Side-chain edits to a minibinder against MbtK

The starting design is a 64-residue minibinder, modelled with its third strand lying along a strand of its target, the lysine N-acyltransferase MbtK from Nocardioidaceae.

Target sequence: MALTTPVLTIRDLAPSADIDLLCSWLQDDRARFWGMVEKPREEIEEIYTWLQEQPHLAAYIVEIDGDPVAMFQTWDPEVDELGTFYDRRPGDLGIHLFLADSPARKGQTKTVIDFFFETVIAKTGARRVVVEPDASNEASIVRLNDYGFKLGPVVQLPHKVAQYAFLDLS

Starting binder: SDKEFLLKLLDVTVKNDKLKAKLKELITKNDFEVEVNDKDVAYVFVVDDDGRMWVFMFYLKDLQ

The two are predicted to dock like this:
């Protein structure tokens, strides 16, 4: 057919089945702000297996036509320490996002993020989404701002200086 | 049935054979839910036998 609309999927991360994918993404310097470049395969699998066991954490893989292009994570500001460093509101939901340097994602970044919001975030009842990238991660901050996040406070966390940012959903 | 319709839909819309086989397996083996939004996008929600959530989507206007 002349029109080839991509098939988008999002699924729960499967740490053991996805470990090769996780290593290929996280052990690359592109992912240095995730802090796992030097971590061995076994430690990465252990971390994400542990994450999957936490009721307040979740991780998801987005694929375009079967090609993995992004990982999204959710965290609960009412439970997570990250929620204690800013003026939290009822209905806040925290996220992290990793966008792969995949040919399939080229020109599709907004589509991928929209899909995550329309499928996962929409089901949570969240009223505002919170992110806290490393303040030196300029590319991520620009991307988030371009998507519609408004920059908030810069906060010294135990392990990084973070640029909090927010997206109102209501 | 919804299952029979989705199986046919997957056959005509999904070009990647590995992806098509996986999606057909999911809806054959498991209960699923379908939601359609106001832009005629259909989302299929399914939980696999390991308890993991999957969501995939179709643009209904692109199909007919």
């Amino acid at each position: 057919m002349a029109l080839t609309t991509p098939v988008l999927t999002i699924r729960d991360l499967a740490p053991s089945a996805d470990i090769d994918l996780l290593c290929s993404w996280l052990q690359d310097d592109r992912a240095r702000f995730w802090g796992m470049v030097e971590k061995p395969r076994e430690e990465i699998e252990e971390i994400y297996t542990w994450l999957q066991e936490q009721p307040h954490l979740a991780a998801y893989i987005v694929e375009i036509d079967g090609d993995p292009v992004a990982m999204f994570q959710t965290w609960d500001p009412e439970v997570d320490e990250l929620g204690t460093f800013y003026d939290r509101r009822p209905g806040d939901l925290g996220i992290h996002l990793f966008l792969a340097d995949s040919p399939a994602r080229k020109g599709q970044t907004k589509t991928v993020i929209d899909f995550f919001f329309e499928t996962v975030i929409a089901k949570t009842g969240a009223r505002r989404v919170v992110v806290e990238p490393d303040a030196s991660n300029e590319a991520s901050i620009v991307r988030l701002n371009d998507y519609g996040f408004k920059l908030g406070p810069v906060v010294q966390l135990p392990h990084k200086v973070a640029q909090y940012a927010f997206l109102d959903l209501s | 049935s919804d299952k029979e319709f989705l199986l046919k839909l997957l056959d005509v819309t999904v070009k990647n054979d590995k992806l098509k086989a996986k999606l057909k397996e999911l809806i054959t083996k498991n209960d699923f839910e379908v939601e359609v939004n106001d832009k005629d996008v259909a989302y299929v929600f399914v939980v696999d036998d390991d308890g993991r959530m999957w969501v995939f989507m179709f643009y209904l206007k692109d199909l007919q």

Binder residues Met53, Val55 and Met57 form backbone hydrogen bonds with target residues Asp12, Ile10 and Leu8, respectively. Beside them, the binder's Glu35, Tyr43 and Phe45 face a target helix bearing Phe115, Glu118, Thr119 and Lys123. The binder's Asn16 and Leu19 meet the target loop around Asp65, and its tail reaches target Thr5.

All structures and binding effects here come from computational prediction, not from laboratory measurement. Each mutant is made by editing the best binder so far, called the baseline.

1. Binder Tyr43 rests against target Phe115 and Thr119 and hydrogen-bonds to Glu118. Does Y43T disrupt the binder's association with the target? Yes, association is predicted to weaken, and the starting design remains the baseline. Threonine only grazes target Thr119. It keeps a hydroxyl group, but is probably too short to reach Glu118 or cover the helix as the ring does.

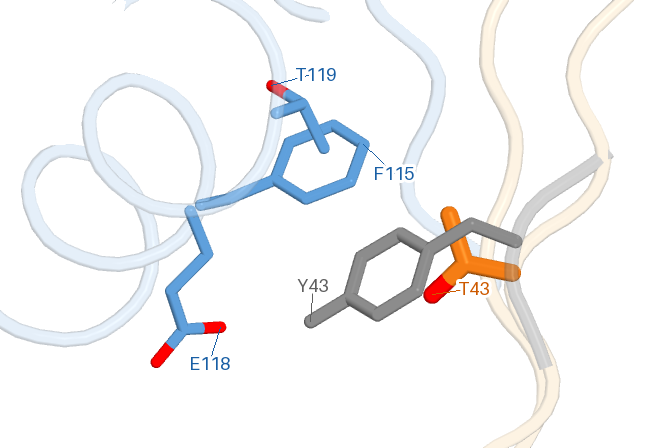
Y43T, with the old side chain in gray, the new one in orange, and target Phe115, Glu118 and Thr119 in blue. Throughout, dashed lines are the polar contacts of just the one model drawn; the text goes by what most predictions agree on, which may be fewer bonds.

2. Binder Glu35 forms a salt bridge with target Lys123, and binder Phe56 lies against target Thr9. Is E35I with F56Y likely to strengthen binding? No, the pair is predicted to weaken it and is set aside. Tyr56 keeps the Thr9 contact, while Ile35 hardly reaches Lys123, which pairs with binder Glu33 instead. The substitute bridge may be a poorer one, or the added hydroxyl may be unwelcome; the two effects cannot be separated.

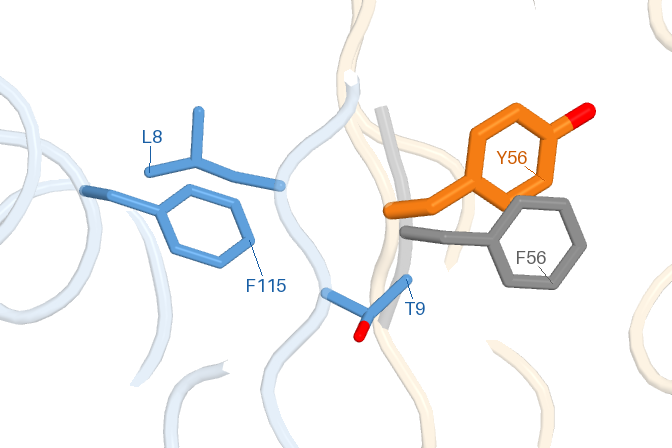
F56Y, shown with target Leu8, Thr9 and Phe115.

3. Binder Tyr43 offers its hydroxyl to target Glu118, while the ring of binder Phe56 covers target Thr9. Does Y43F with F56L leave binding unchanged? No, predicted binding goes down sharply, and the baseline stands. The mutant cannot be placed reliably on the target, so its contacts are unknown. Removing a hydrogen-bond donor at the helix and a flat ring at the strand may loosen both regions at once.

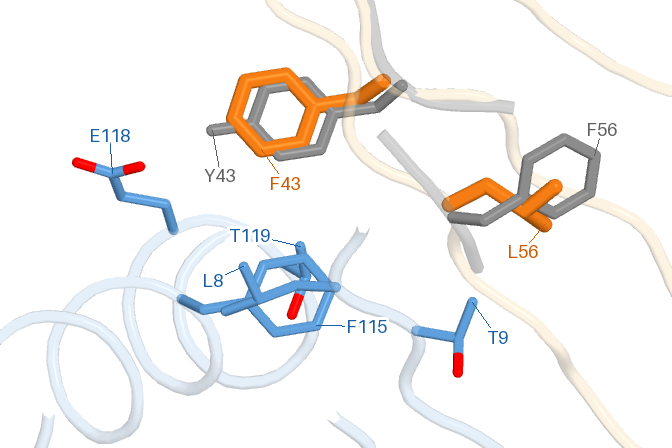
Y43F and F56L, with target Leu8, Thr9, Phe115, Glu118 and Thr119.

4. Binder Met53 bonds through its backbone to target Asp12 and touches target Tyr60. Does the M53K mutant outperform the baseline at binding? Yes, it is predicted to, and it becomes the baseline. Lys53 preserves the backbone bonds and settles against Asp12 instead of Tyr60. A polar side chain plausibly suits this acidic neighbor better than a greasy methionine does.

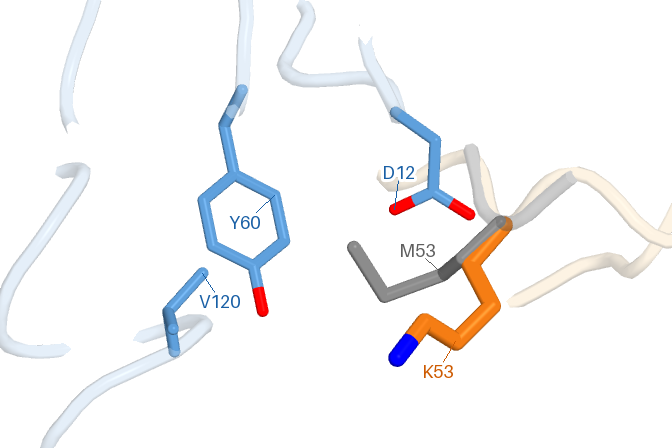
M53K, beside target Asp12, Tyr60 and Val120.

5. Binder Leu23, in the second helix, brushes target Val7 and Thr9, and binder Asp62 hydrogen-bonds to target Thr5. What impact do L23K and D62M together have on binding strength? Computed strength decreases greatly, and neither edit is kept. No dependable bound arrangement emerges. Lysine may disturb hydrophobic packing around the binder's helix, and methionine is a poor replacement for a hydrogen-bonding carboxylate, so either edit could be responsible.

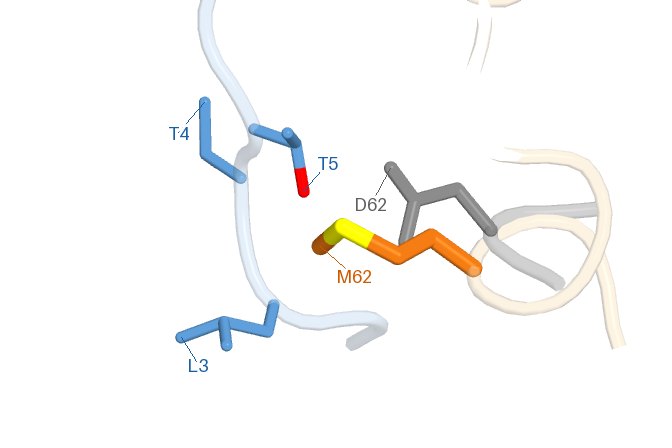
D62M near target Leu3, Thr4 and Thr5, with the mutant laid onto the earlier design's pose.

6. Binder Asn16 hydrogen-bonds to the backbone of target Asp65, and binder Asp62 to target Thr5. Is binding gained or reduced with N16S and D62K? It is reduced in the prediction, so the baseline holds. Ser16 has no lasting contact with the target, and Lys62 leans on Thr5 without the hydrogen bond. Losing these polar links probably leaves the binder's loops less well anchored, though each edit's share is unknown.

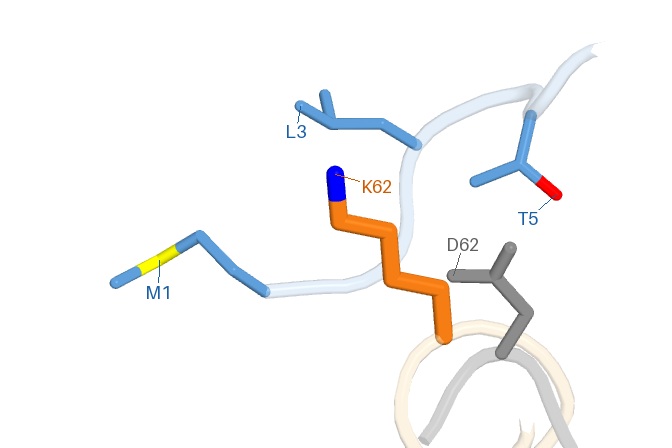
D62K, with target Met1, Leu3 and Thr5.

7. Val14, in a binder loop, touches target Val7. Does V14I disrupt association with the target? No, modelled association is promoted, and V14I joins the baseline. Ile14 still meets Val7, and its extra carbon may fill this hydrophobic spot more snugly. Other contacts shift too: binder Trp54 gains target Thr9, while binder Leu19 and Tyr43 lose target Gly66 and Phe115, respectively.

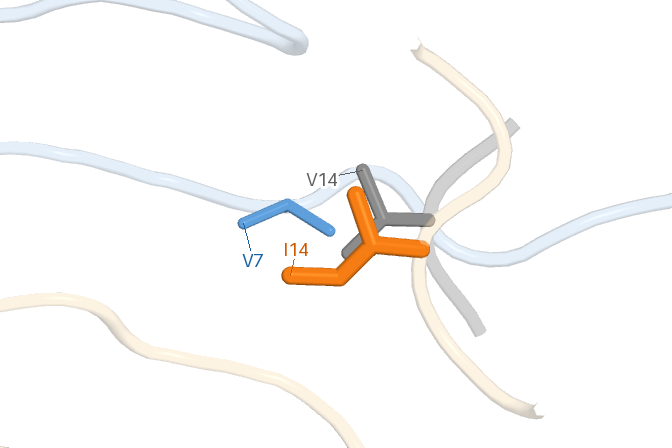
V14I, next to target Val7.

8. Binder Phe45 lies against target Lys123, and binder Tyr59 against target Thr5. Is F45Y with Y59D likely to strengthen binding? Yes, stronger binding is predicted, and both edits are carried forward. Tyr45 only skims Lys123, Asp59 stays against Thr5, and binder Tyr43 slips off target Thr119. These contacts do not explain the gain, although more polar side chains may suit partners such as lysine and threonine.

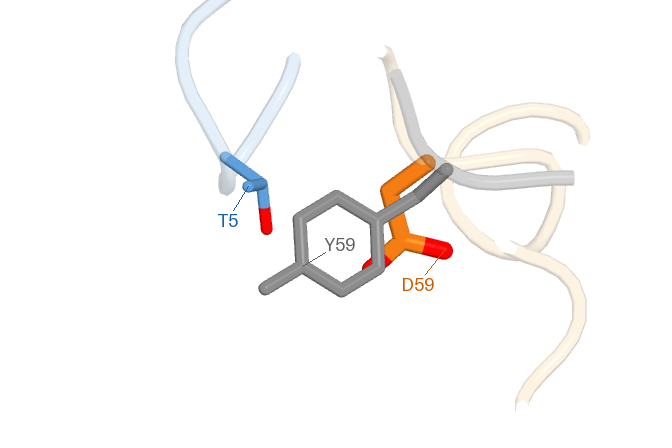
Y59D, next to target Thr5.

9. Binder Trp54 spans target Thr9 and Arg11, while binder Met57 pairs with the backbone of target Leu8 and nestles against Leu8 and Phe115. Does W54M with M57V leave binding unchanged? No, computed binding falls steeply, and the edits are dropped. The model finds no convincing placement for this mutant. Both replacements are smaller, which suggests that the pairing strand needs side-chain bulk or reach at one or both positions.

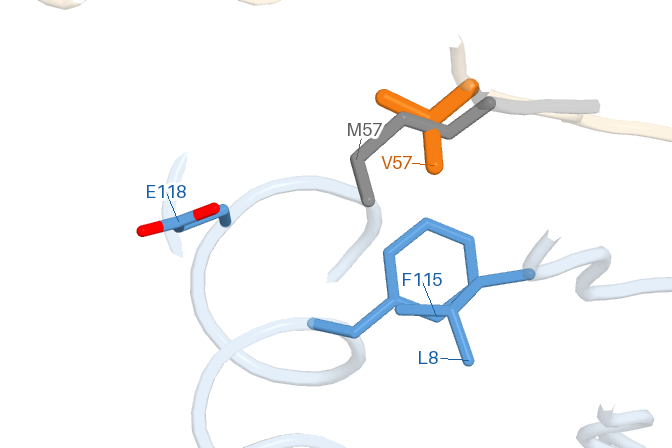
M57V, with target Leu8, Phe115 and Glu118.

10. Binder Asn16 bonds to the backbone of target Asp65, and binder Phe56 sits over target Thr9. Does the mutant carrying N16L and F56N outperform the baseline at binding? No, it is predicted to underperform by a wide margin and is not kept. Its position on the target is too uncertain to read contacts from. Leucine has no side-chain hydrogen-bonding group and asparagine has no hydrophobic ring, so each site may lose the chemistry it relies on.

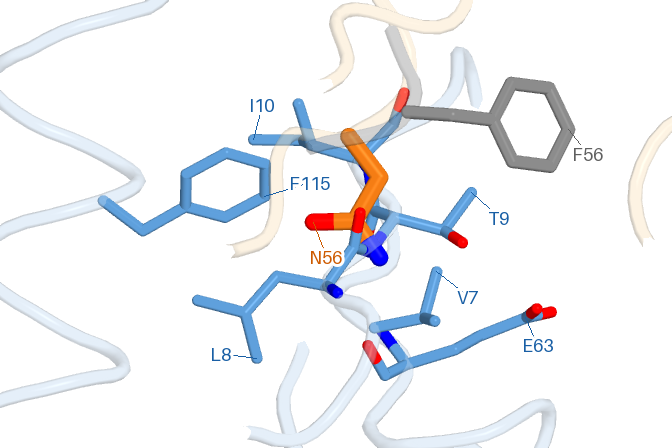
F56N, laid onto the earlier design's pose, with target Val7, Leu8, Thr9, Ile10, Glu63 and Phe115.

11. Binder Tyr43 now both touches target Glu118 and hydrogen-bonds to it. What is the impact of Y43F alone on binding strength? Predicted strength decreases, so tyrosine stays. Phe43 still lies against the target helix, at Glu118 and Thr119, but cannot make the hydrogen bond. Since threonine also falls short here, the position seems to need a hydroxyl held out at the end of a ring.

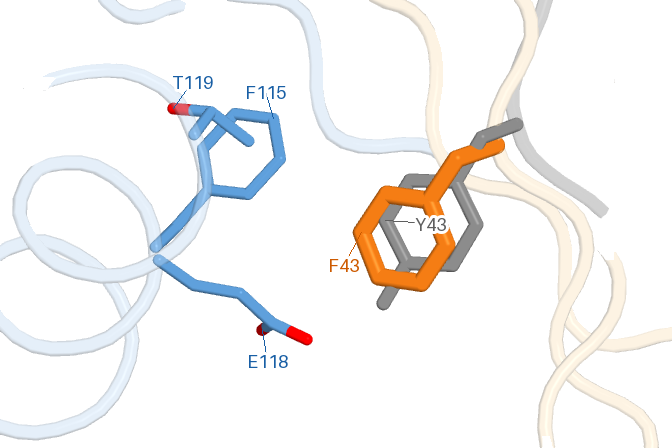
Y43F, facing target Phe115, Glu118 and Thr119.

12. Binder Tyr45 makes only glancing contact with target Lys123. Is binding gained or reduced with the reversal Y45F? Computed binding is reduced, and Tyr45 is retained. Phe45 has no consistent target contact, and a new contact between binder Lys15 and target Ala2 does not compensate. Because binder Asp59 stays in place, this mutant suggests that the hydroxyl at position 45 helps in its own right, perhaps by offering the lysine a polar neighbor.

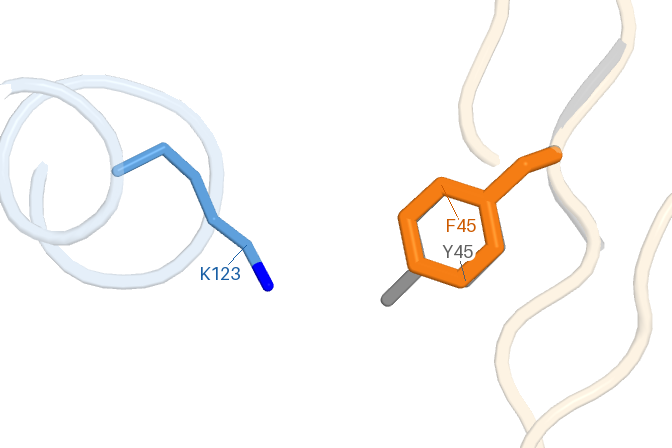
Y45F, beside target Lys123.

13. Binder Arg52 stretches along target Asp12 and Ala14. Does R52Q disrupt the binder's association with the target? Yes, association is predicted to be severely disrupted, and arginine stays. Gln52 keeps Asp12 but loses Ala14. At the target helix, binder Glu35 gains a salt bridge to Lys123 and binder Tyr43 shifts toward Phe115 and Thr119, without rescuing the mutant. Arginine's length and its positive charge near Asp12 may both matter.

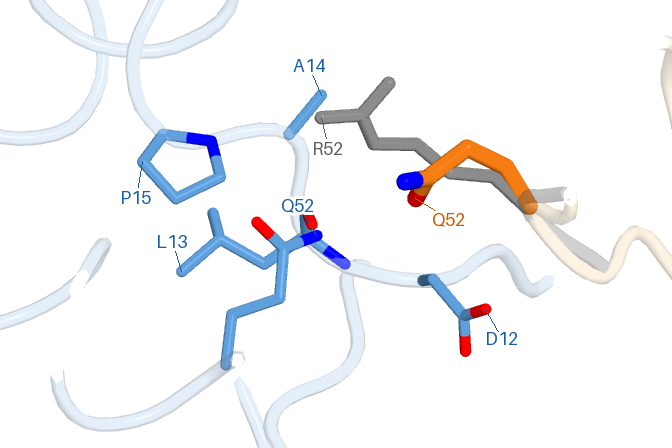
R52Q, with target Asp12, Leu13, Ala14, Pro15 and Gln52.

14. The ring of binder Tyr45 sits just within reach of target Lys123. Is Y45Q likely to strengthen binding? No, it is expected to weaken it, and the baseline is unchanged. Gln45 does form a hydrogen bond to Lys123, but an added bond need not improve a design, since polar groups give up bonds to water to make it. Taken with the phenylalanine result, this suggests a preference for a ring and a polar tip together.

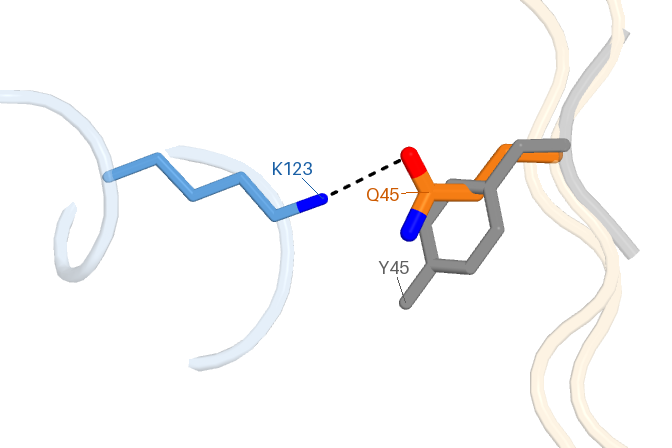
Y45Q, beside target Lys123.

15. Binder Lys15 has no regular partner on the target, while binder Tyr43 bonds to target Glu118. Does K15Q with Y43W leave binding unchanged? No, modelled binding drops a long way, and both edits are discarded. No trustworthy complex is predicted. Tryptophan is bulkier than tyrosine and lacks its hydroxyl, making it the likelier cause given the other edits at position 43, but K15Q cannot be excluded.

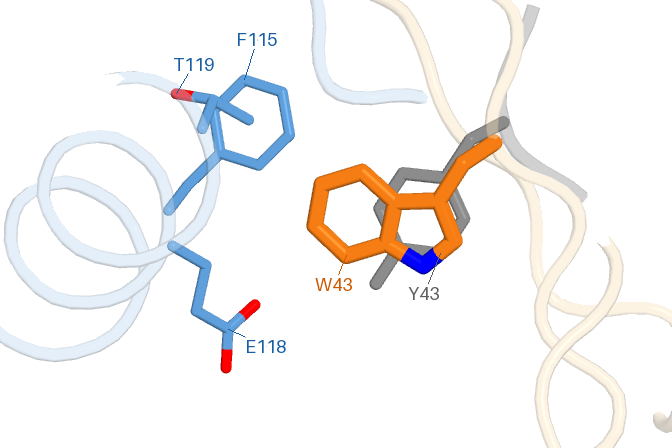
Y43W, facing target Phe115, Glu118 and Thr119.

16. Leu10 and Leu23, in the binder's first and second helices, make no persistent contact with the target in this baseline. Does the mutant with L10A and L23F outperform the baseline at binding? Yes, it does in the prediction, and it becomes the baseline. Neither new residue steadily touches the target. Elsewhere, binder Glu35 gains a salt bridge to target Lys123, binder Leu19 trades target Val7 for Gly66, and binder Tyr43 shifts its packing from target Glu118 to Thr119. The benefit may be indirect, through repacking within the binder, and cannot be assigned to either edit.

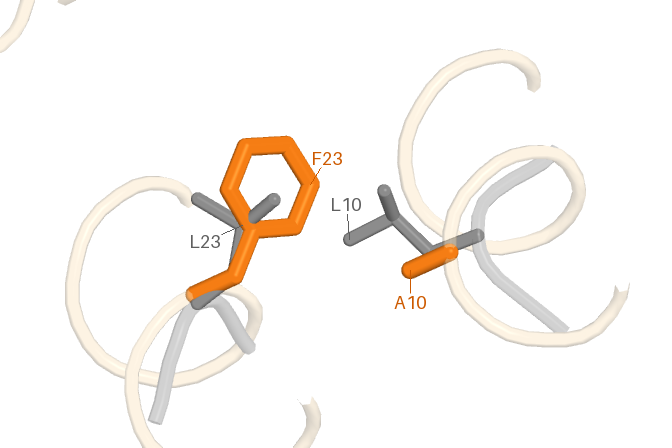
L10A and L23F, with no target residue close enough to be drawn.

17. Binder Tyr45 now rests on target Lys123, and binder Trp54 covers target Thr9 and Arg11. How do Y45D and W54E affect binding strength? Predicted strength decreases sharply, and the baseline stands. Asp45 forms a salt bridge with Lys123, but binder Glu35 loses its own, as does binder Lys53 with target Asp12. Glu54 keeps Arg11, loses Thr9 and lies near the like charge of target Glu63, while binder Lys22 comes close to target Arg11. Repulsion and lost aromatic surface probably outweigh the new bridge.

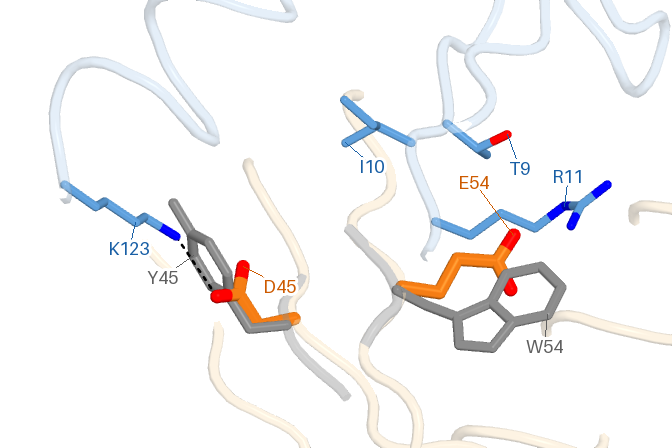
W54E and Y45D, with target Thr9, Ile10, Arg11 and Lys123.

18. Binder Lys53 holds target Asp12 through backbone hydrogen bonds, close packing and a salt bridge. Is binding gained or reduced with K53S? Neither; predicted binding is about the same, and the baseline keeps lysine. Ser53 retains only the backbone bonds. The salt bridge therefore seems to add little, and the earlier gain from M53K may owe more to replacing methionine with a polar residue than to charge.

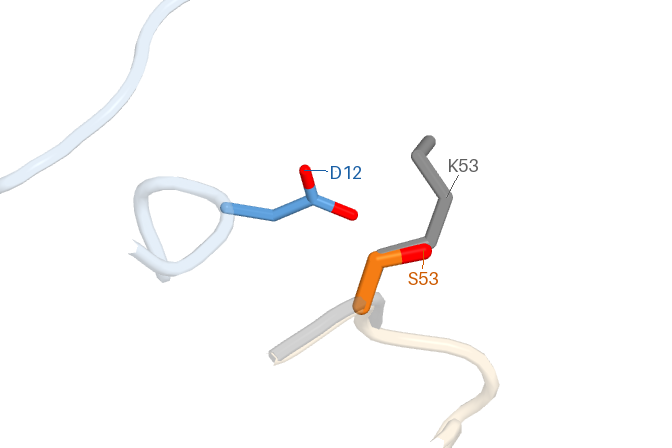
K53S, next to target Asp12.

The best design overall is mutant 16, which carries L10A, V14I, L23F, F45Y, M53K and Y59D. It ranks far above the start in predicted binding, and its interface is modelled with confidence.

Final binder: SDKEFLLKLADVTIKNDKLKAKFKELITKNDFEVEVNDKDVAYVYVVDDDGRKWVFMFDLKDLQ

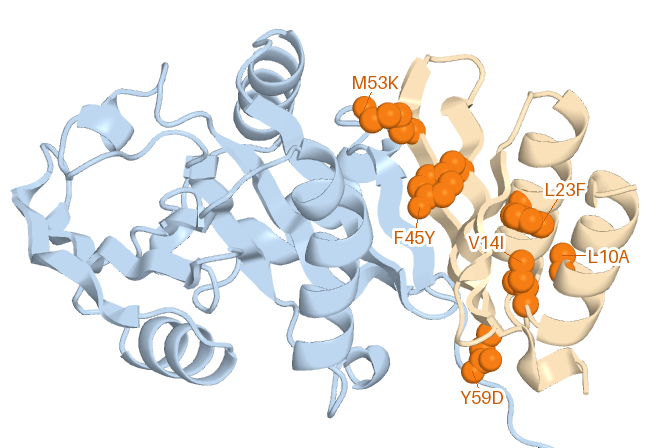
The whole final complex, with the target in pale blue, the binder in pale orange, and side chains that differ from the start as orange spheres.

Against this target, the predictions favor a binder strand that pairs its backbone with target Leu8, Ile10 and Asp12 and carries substantial side chains. Binder Arg52 has the clearest individual support on that strand, while position 53 accepts either lysine or serine. Binder Trp54, Phe56 and Met57 cover target Leu8, Thr9, Arg11 and Phe115 and appear worth keeping, although the evidence comes from paired edits.

Facing the target helix, the predictions favor tyrosine at binder positions 43 and 45, one bonding to target Glu118 and the other lying by target Lys123, with binder Glu35 alongside. Around the edges, they favor binder Ile14 against target Val7 and, less certainly, small hydrogen-bonding residues: binder Asn16 for the backbone of target Asp65, and binder Asp59 and Asp62 for target Thr5. Within the binder, Ala10 and Phe23 help as a pair.

The predictions argue against shortening binder Arg52, removing the ring or hydroxyl from either tyrosine, shrinking the large side chains of the pairing strand, or placing an acid near target Glu63. A new hydrogen bond or salt bridge is not enough reason to give up an aromatic ring at this interface.